The binder covers a mostly looped surface of a thioesterase domain-containing protein from unclassified Chloroflexota, where aromatic side chains lie among exposed backbone groups and a few charges. Structures and binding effects here all come from computation, and none has been measured.

Target sequence: MPGDFPHRLEIEVRFGDTDAMGHANNSRFLTYCESARIAYWEEATGERFALVTHGAEESLILADIRVAFRSPVYFGECLMVETRVGRIGRTSFTLEHRLTAHESPLGHARLVATAEGVQVLYDYATERPRSIPDDVIARLAAFEGRSLRG

Starting design, a 92-residue minibinder: MDLLEALDILRERIEALADKLDPKFVEKMLRLIEETKEALEDGEDVSKEHFKEVAKNFAERINPKHAKSFEELVDRVLNGDYGDEDFEKLFR

This is the structural model for those sequences.
Amino acid sequence: MPGDFPHRLEIEVRFGDTDAMGHANNSRFLTYCESARIAYWEEATGERFALVTHGAEESLILADIRVAFRSPVYFGECLMVETRVGRIGRTSFTLEHRLTAHESPLGHARLVATAEGVQVLYDYATERPRSIPDDVIARLAAFEGRSLRG
Amino acid sequence: MDLLEALDILRERIEALADKLDPKFVEKMLRLIEETKEALEDGEDVSKEHFKEVAKNFAERINPKHAKSFEELVDRVLNGDYGDEDFEKLFR
């Protein structure tokens, strides 16, 4: 995944992320990506990430995510989660994540994982996807420093 | 012995040896113990085997000189074998 990432979030691997295999459980990477997409959205758009409640009108839901695991990561290591927009459509867009471990006494700097998640603007009242507002697309493009239109 | 009781004992043993060990190793092992206790307090299902494997990997990465001795200390405490033995002999 070459290229610039305009957003980064640091996450420390906690004991609770690990299991009896001695490293972060693969399922925890979904949580890391969730934290990163929330942070990305709020910084890129200036809007609070909508908390989904019973009765919430809309939310940015994760419809699909693919994670490629490259290296284990261990308790006490720090991950840098870099995030960018990949493709953008009418009601959805992808976020790409690159997860790297920092150089430390606990391990060498290295690529730990990459991920791609499909984000859908979803209207809970109608149970249908909703078009991404043009002003949101413009704010994402400005944050990315590039045109997102294909 | 449950893991929470074992963690308290392990903390006491490490603190008793603190002036004879690498200070960074002591700090990191105490942090590991605290994080494990927090996970248990948060209701996570943490087994002795889970703790042992993380502790082994962490100790090896922090100070390989102390790691085997720490692993043995952990084993003894978790198995209830922590009487009046001179635990200083585990560390060189």
């Amino acid at each position: 995944m070459p290229g610039d990432f305009p957003h980064r979030l640091e996450i420390e691997v906690r004991f609770g992320d690990t299991d009896a295999m001695g490293h972060a459980n693969n399922s925890r990477f979904l949580t890391y990506c969730e934290s990163a997409r929330i942070a990305y959205w709020e910084e890129a758009t200036g809007e609070r990430f909508a908390l989904v409640t019973h009765g919430a009108e809309e939310s940015l839901i994760l419809a699909d995510i693919r994670v490629a695991f490259r290296s284990p990561v261990y308790f006490g290591e720090c991950l840098m989660v870099e995030t960018r927009v990949g493709r953008i459509g009418r009601t959805s867009f992808t976020l790409e994540h690159r997860l790297t471990a920092h150089e430390s006494p606990l391990g060498h700097a290295r690529l730990v994982a990459t991920a791609e998640g499909v984000q859908v603007l979803y209207d809970y009242a109608t149970e249908r996807p909703r078009s991404i507002p043009d002003d949101v697309i413009a704010r994402l493009a400005a944050f990315e420093g590039r045109s997102l239109r294909g | 012995m449950d893991l929470l009781e074992a963690l308290d004992i392990l903390r006491e043993r490490i603190e008793a040896l603190a002036d004879k060990l690498d200070p960074k190793f002591v700090e990191k092992m105490l942090r590991l113990i605290e994080e494990t206790k927090e996970a248990l307090e948060d209701g996570e299902d943490v087994s002795k085997e889970h703790f042992k494997e993380v502790a082994k990997n962490f100790a090896e990465r922090i100070n390989p000189k102390h790691a085997k001795s720490f692993e043995e200390l952990v084993d003894r405490v978790l198995n209830g074998d922590y009487g009046d033995e001179d635990f200083e002999k585990l560390f060189r």

The binder initially engages through its second and third helices and the loop between them. These meet the target's Arg14, Phe15, the loop from Thr18 to Gly22, Tyr74, Phe75 and Leu106. All replacements are in the binder, and each variant is built on and compared with the baseline, the best design so far.

The first variant, E53M/I62Y, alters helix 3, where Glu53 rests against the target's Ala20 and Gly22 and Ile62 against its Leu106. It ranks better and becomes the baseline. Met53 keeps the glutamate's partners, while Tyr62 extends to the target's Pro105. An uncharged side chain may suit the small loop residues, and a ring may cover more surface, but their contributions are not separated.

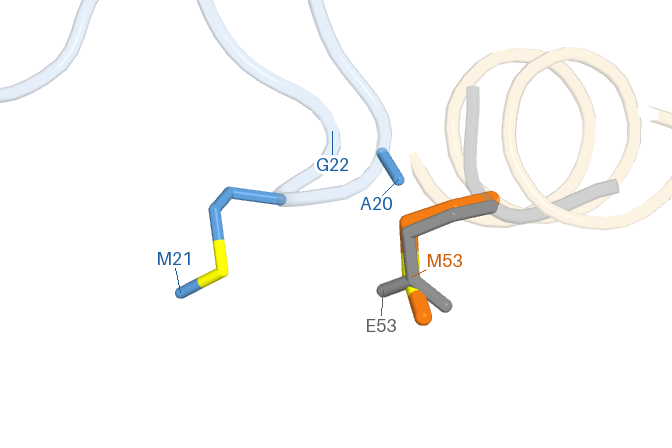
E53M beside the target's Ala20, Met21 and Gly22, with the old side chain gray, the new one orange and target residues blue. In every panel, a dashed line is a polar contact in that particular model; some don't hold up in repeat predictions, and the text doesn't count them.

K28P/V46Y replaces Lys28 in helix 2, which grazes the target's Glu12 and Phe75, and the loop residue Val46, which contacts its Phe15. Computed binding goes down. Pro28 has no lasting contact, Tyr46 still meets Phe15, and the binder's His50 stops packing against the target's Thr18. Proline may distort the helix, or tyrosine may crowd the site.

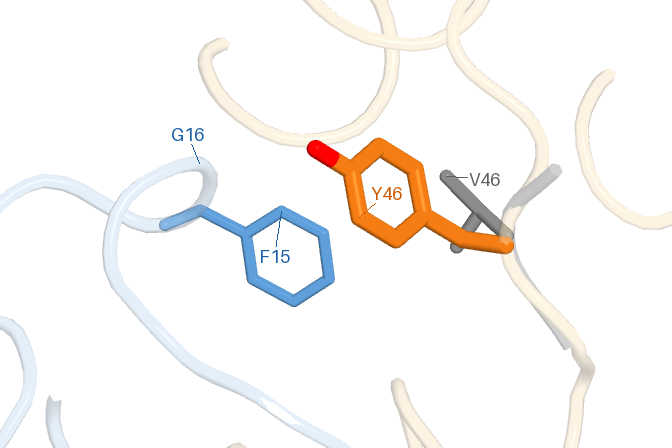
V46Y with the target's Phe15 and Gly16.

In E35D/A39I/H50F, Ala39 of helix 2 starts without a stable partner. Nearby Glu35 forms a salt bridge with the target's Arg14 and a hydrogen bond to its Phe15 backbone, while His50 in helix 3 hydrogen-bonds to its Thr18 and Asp19. The variant ranks far worse, and no reliable complex is predicted. Aspartate has less reach than glutamate, and phenylalanine cannot make histidine's hydrogen bonds, so both polar attachments may be compromised.

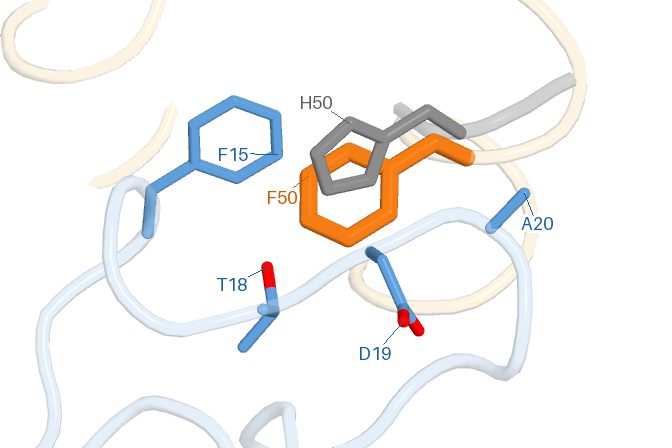
H50F, overlaid on the baseline pose, with the target's Phe15, Thr18, Asp19 and Ala20.

F58W/R61K changes two helix 3 residues. Phe58 lies against the target's Phe75 and Leu106, and Arg61 hydrogen-bonds to its Tyr74 and Leu106 backbone. Computed binding drops sharply, leaving the binder's placement uncertain. Tryptophan may be too large for the space, and lysine keeps the charge without arginine's spread of hydrogen-bond donors.

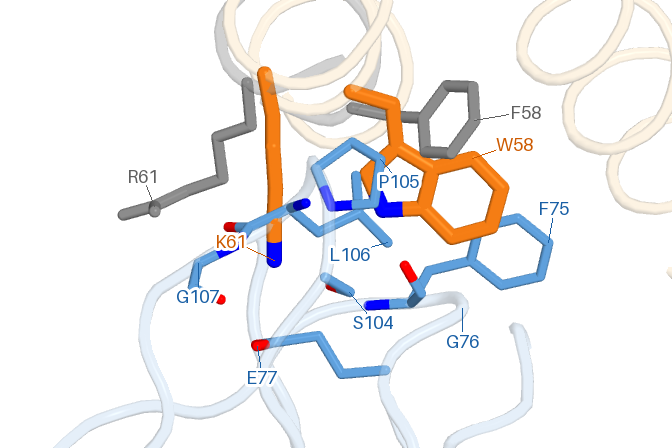
F58W/R61K, overlaid on the baseline pose, near the target's Phe75 to Glu77 and Ser104 to Gly107.

R31N/A39F replaces Arg31 in helix 2, which sits near the like-charged Arg14 of the target, and the non-contacting Ala39. This pair ranks worse. Phe39 reaches the target's Phe15 and Gly16, but Asn31 makes no steady contact and the binder's His50 loses its hydrogen bond to the target's Asp19 backbone. The added ring may nudge the binder off that loop, although the loss of arginine could also matter.

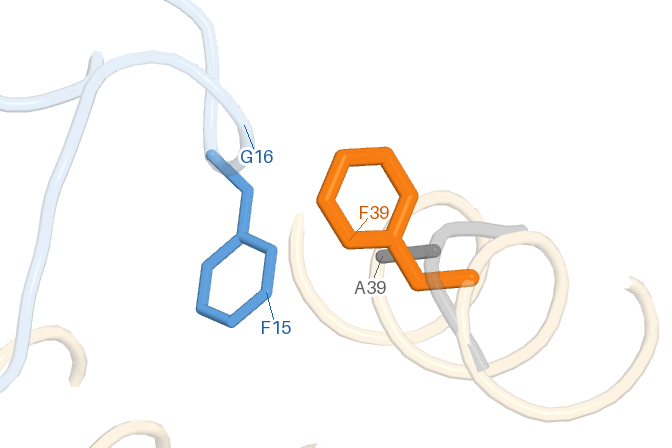
A39F beside the target's Phe15 and Gly16.

T36A/N57Q/F58L spans both helices. Thr36 touches the target's Phe15, Asn57 hydrogen-bonds to its Gly22 backbone, and Phe58 contacts its Phe75 and Leu106. Computed binding goes up, and all three replacements enter the baseline. Ala36 still meets Phe15, Gln57 lies against Gly22 and Tyr74, and Leu58 retains Phe75. The binder's Lys28 now hydrogen-bonds to the target's Gly76 backbone, and its Arg31 settles against Phe75. Smaller side chains at 36 and 58 may let helix 2 sit closer, though the gain belongs to the set as a whole.

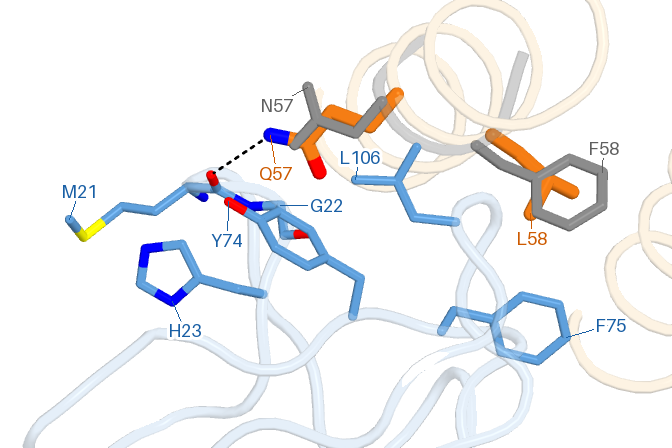
N57Q/F58L with the target's Met21, Gly22, His23, Tyr74, Phe75 and Leu106.

E35Q/L58S neutralizes the glutamate paired with the target's Arg14 and shortens the leucine resting on its Phe75. The result ranks worse. Gln35 preserves the hydrogen bond to the Phe15 backbone but loses the salt bridge, and Ser58 only brushes Phe75. The recently gained contacts of the binder's Lys28 and Arg31 also disappear. Lost charge pairing and thinner nonpolar cover are both plausible causes.

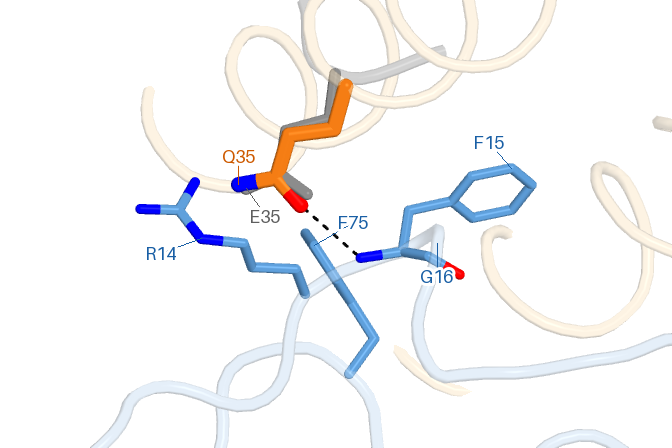
E35Q with the target's Arg14, Phe15, Gly16 and Phe75.

L32F/E35D changes Leu32, which spans the target's Phe15 and Phe75 from helix 2, together with Glu35, the partner of its Arg14. It ranks far worse and yields no dependable binding geometry. A rigid ring may not fit between the two phenylalanines. E35D has now appeared twice in sharply poorer variants, suggesting that length matters as well as charge, though it is not tested alone.

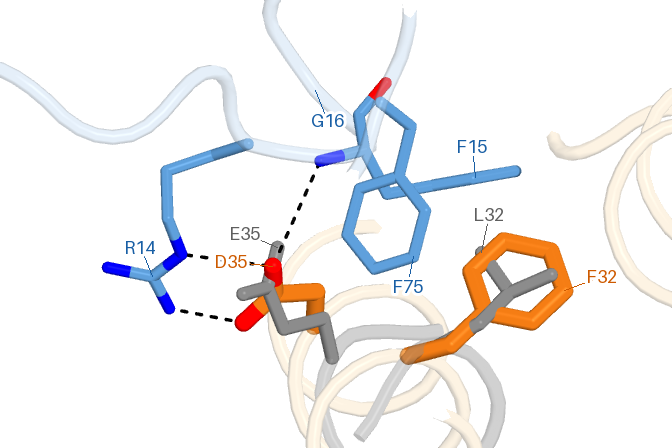
L32F/E35D beside the target's Arg14, Phe15, Gly16 and Phe75.

R61V removes an arginine that, in this baseline, contacts the target's Tyr74 and Pro105, pairs with its Glu77 and lies near its Arg110. Computed binding is essentially unchanged, so Arg61 stays. Val61 rests against the target's Pro105 and Leu106, and the binder's Lys28 lets go of Gly76. The salt bridge appears dispensable, perhaps because repulsion from Arg110 offsets it or nonpolar contact substitutes for it.

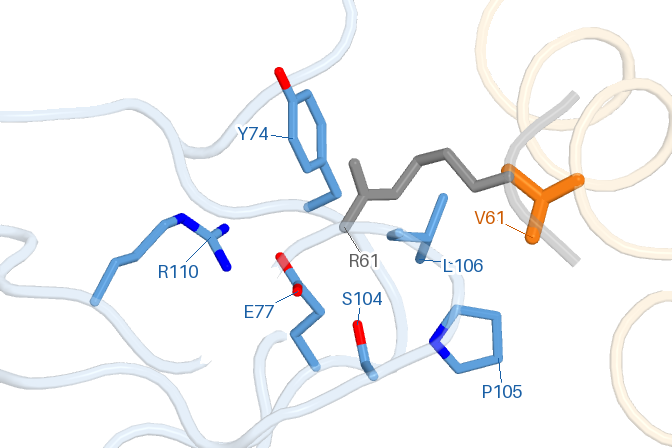
R61V with the target's Tyr74, Glu77, Ser104, Pro105, Leu106 and Arg110.

R31M/M53F/R61K replaces Arg31, which leans on the target's Phe75, Met53, which touches its Ala20, and Arg61, the partner of its Glu77. Computed binding goes down steeply. Met31 only skims the target's Glu12 and Phe75, Phe53 shifts to Met21 and Gly22, and Lys61 meets Pro105 and Leu106 without a salt bridge. These modest changes do not explain so large a fall, especially as valine at 61 gives up the same salt bridge without penalty.

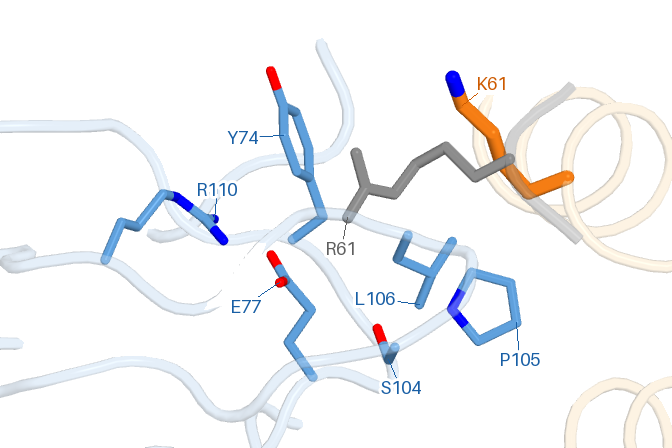
R61K with the target's Tyr74, Glu77, Ser104, Pro105, Leu106 and Arg110.

R31M/L32F/H50F combines changes at Arg31 and Leu32, both in contact with the target's Phe75, and at His50, which hydrogen-bonds to its Thr18 and Asp19. The combination ranks far worse, and the prediction offers no trustworthy pose. Each replacement has already featured in a much poorer variant, so none can be singled out. Crowding at 32 and lost hydrogen bonds at 50 are likely contributors.

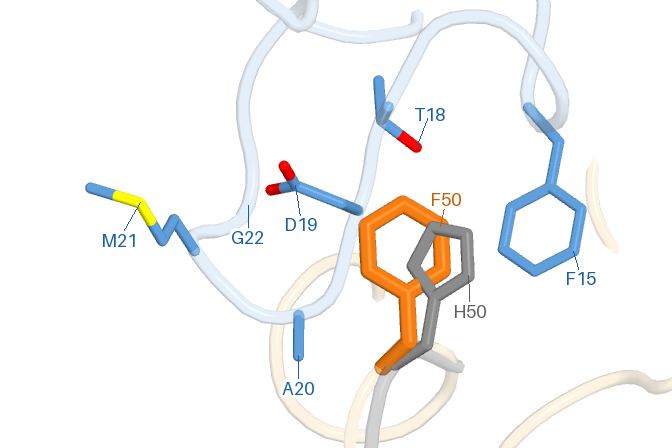
H50F, overlaid on the baseline pose, with the target's Phe15 and Thr18 to Gly22.

K28S/A36D alters the lysine bonded to the target's Gly76 backbone and the alanine lying against its Phe15. A large fall in computed binding follows, with no clear docking arrangement. Serine is probably too short to reach Gly76, and aspartate would press a charge against an aromatic ring, where shedding water is costly.

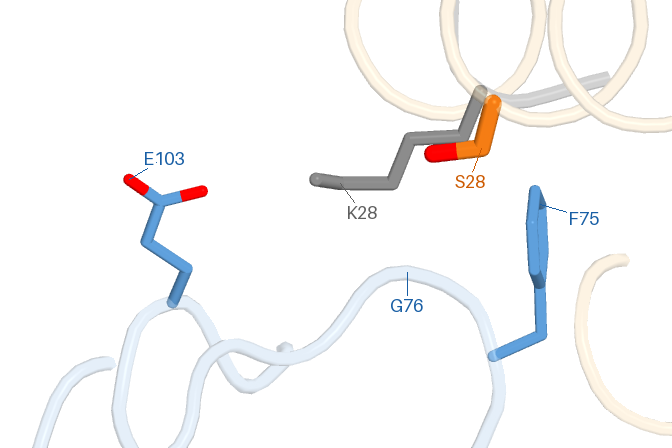
K28S, overlaid on the baseline pose, with the target's Phe75, Gly76 and Glu103.

A39L alone lengthens the helix 2 alanine that has no consistent target contact. It ranks better and is carried forward. Leu39 joins the binder side chains surrounding the target's Phe15, and here the gain can be assigned to one replacement. Leucine probably fills open space beside the ring. Phenylalanine reached it too, but was bulkier and came paired with R31N.

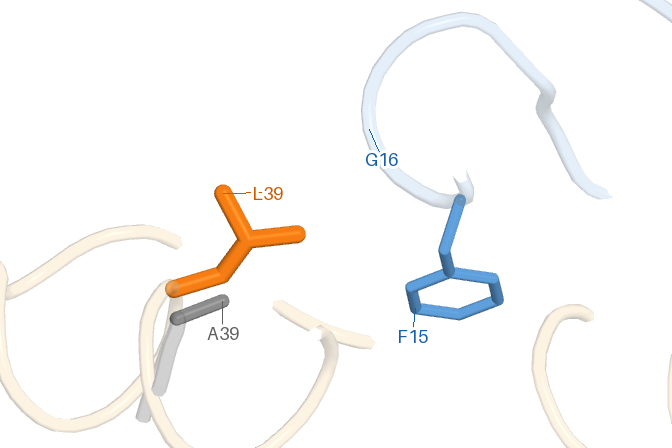
A39L beside the target's Phe15 and Gly16.

Y62A/Y82L/D84A trims Tyr62, which covers the target's Pro105 and Leu106, and changes the binder's Tyr82 and Asp84, loop residues without steady target contacts. The variant ranks about level with the baseline and is not adopted. Ala62 scarcely reaches Leu106, and the loop positions remain unengaged. The binder's Lys28 and Gln57 lose backbone hydrogen bonds, while Lys28 and Met53 gain packing. Either these shifts compensate, or the ring at 62 contributes little.

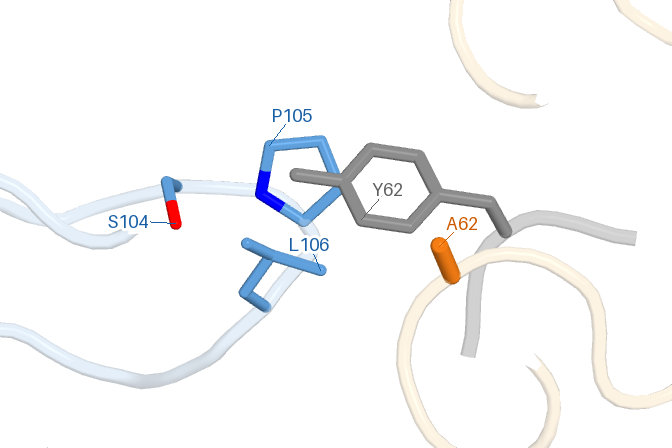
Y62A with the target's Ser104, Pro105 and Leu106.

D2S/A16G changes the binder's Asp2 and Ala16, both in helix 1 and clear of the target. Computed binding holds steady, and the baseline is retained. Neither new residue makes a contact, consistent with this helix serving as scaffold.

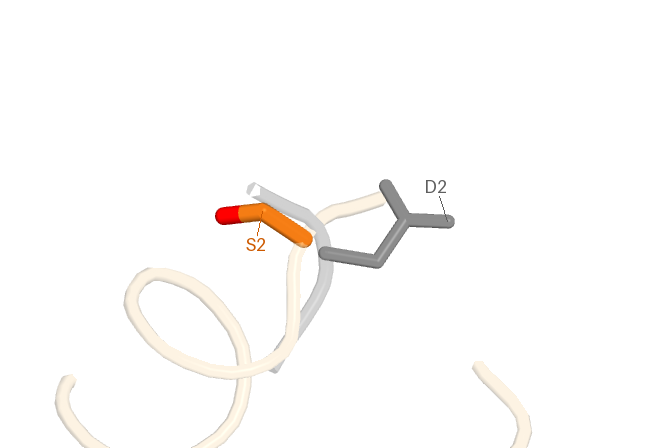
D2S, with no target residue close enough to be drawn.

L32E/V54P/Y62D replaces Leu32 and Val54, which both contact the target's Phe15 and Phe75, and Tyr62, which lies over its Pro105 and Leu106. It ranks far worse, and a credible complex no longer emerges. Glutamate would bring charge into the nonpolar center, proline may kink helix 3, and aspartate is a poor match for the nonpolar loop residues.

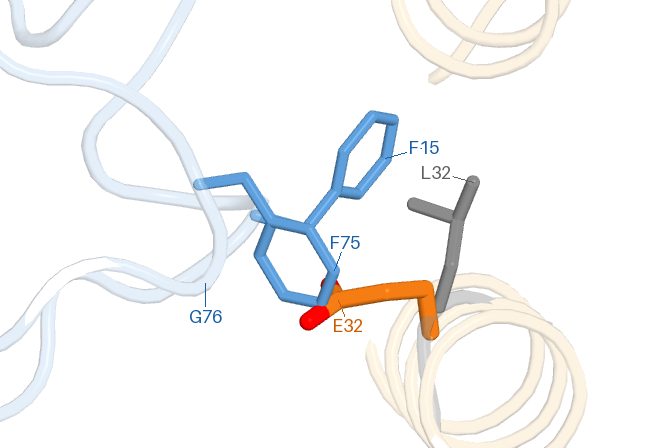
L32E, overlaid on the baseline pose, with the target's Phe15, Phe75 and Gly76.

F51R changes only the helix 3 phenylalanine that rests against the target's Phe15. Computed binding goes down sharply, and the pose cannot be assigned with confidence. This single replacement suffices, probably because it puts a charge into the nonpolar cluster around Phe15 and may also disturb the binder's own core.

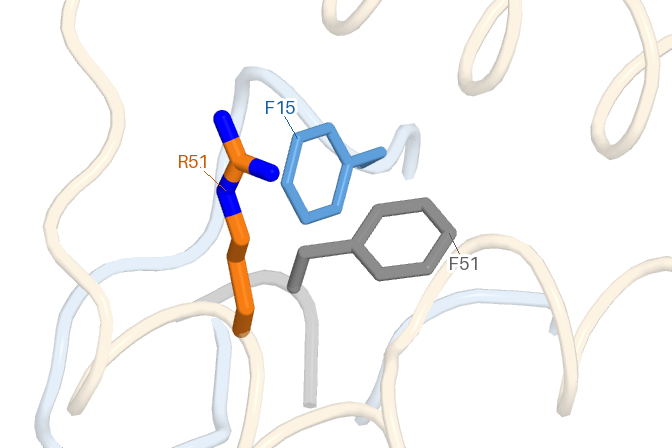
F51R beside the target's Phe15.

The best design overall is the A39L variant, which carries T36A/A39L/E53M/N57Q/F58L/I62Y. It ranks far better than the starting design, and its interface is predicted with confidence.

Final sequence: MDLLEALDILRERIEALADKLDPKFVEKMLRLIEEAKELLEDGEDVSKEHFKMVAKQLAERYNPKHAKSFEELVDRVLNGDYGDEDFEKLFR

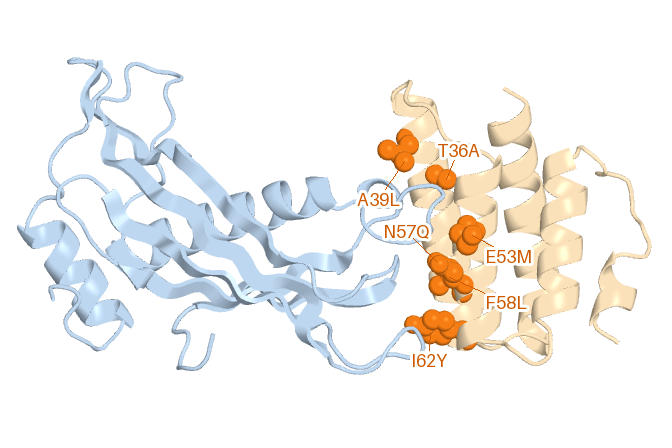
The final complex, with the target pale blue, the binder pale orange and side chains that differ from the start as orange spheres.

The predictions favor a closely fitted nonpolar enclosure around the target's Phe15 and Phe75. The binder's Leu32 and Val54 bridge both rings, Ala36, Leu39, Val46 and Phe51 surround Phe15, and Leu58 covers Phe75. Single replacements give the clearest guidance: leucine is preferred to alanine at 39, and phenylalanine strongly to arginine at 51.

Around this center, the predictions favor polar groups with the right reach. The binder's Glu35 pairs with the target's Arg14 and bonds to its Phe15 backbone, and His50 holds its Thr18 and Asp19. The binder's Lys28 and Gln57 add seemingly less critical bonds to the target's Gly76 and Gly22 backbones. The edge facing the target's Pro105 and Leu106 is more permissive, accepting valine at binder position 61 and alanine at 62.

Variants rank worse when they put charges at binder positions 32, 36 or 51, larger rings at 32, 39, 46, 53 or 58, or proline in the contacting helices. The same holds for shortening or neutralizing Glu35 and for replacing Arg31 or His50. Apart from position 51, these cautions rest on combined replacements, so their individual weights remain uncertain.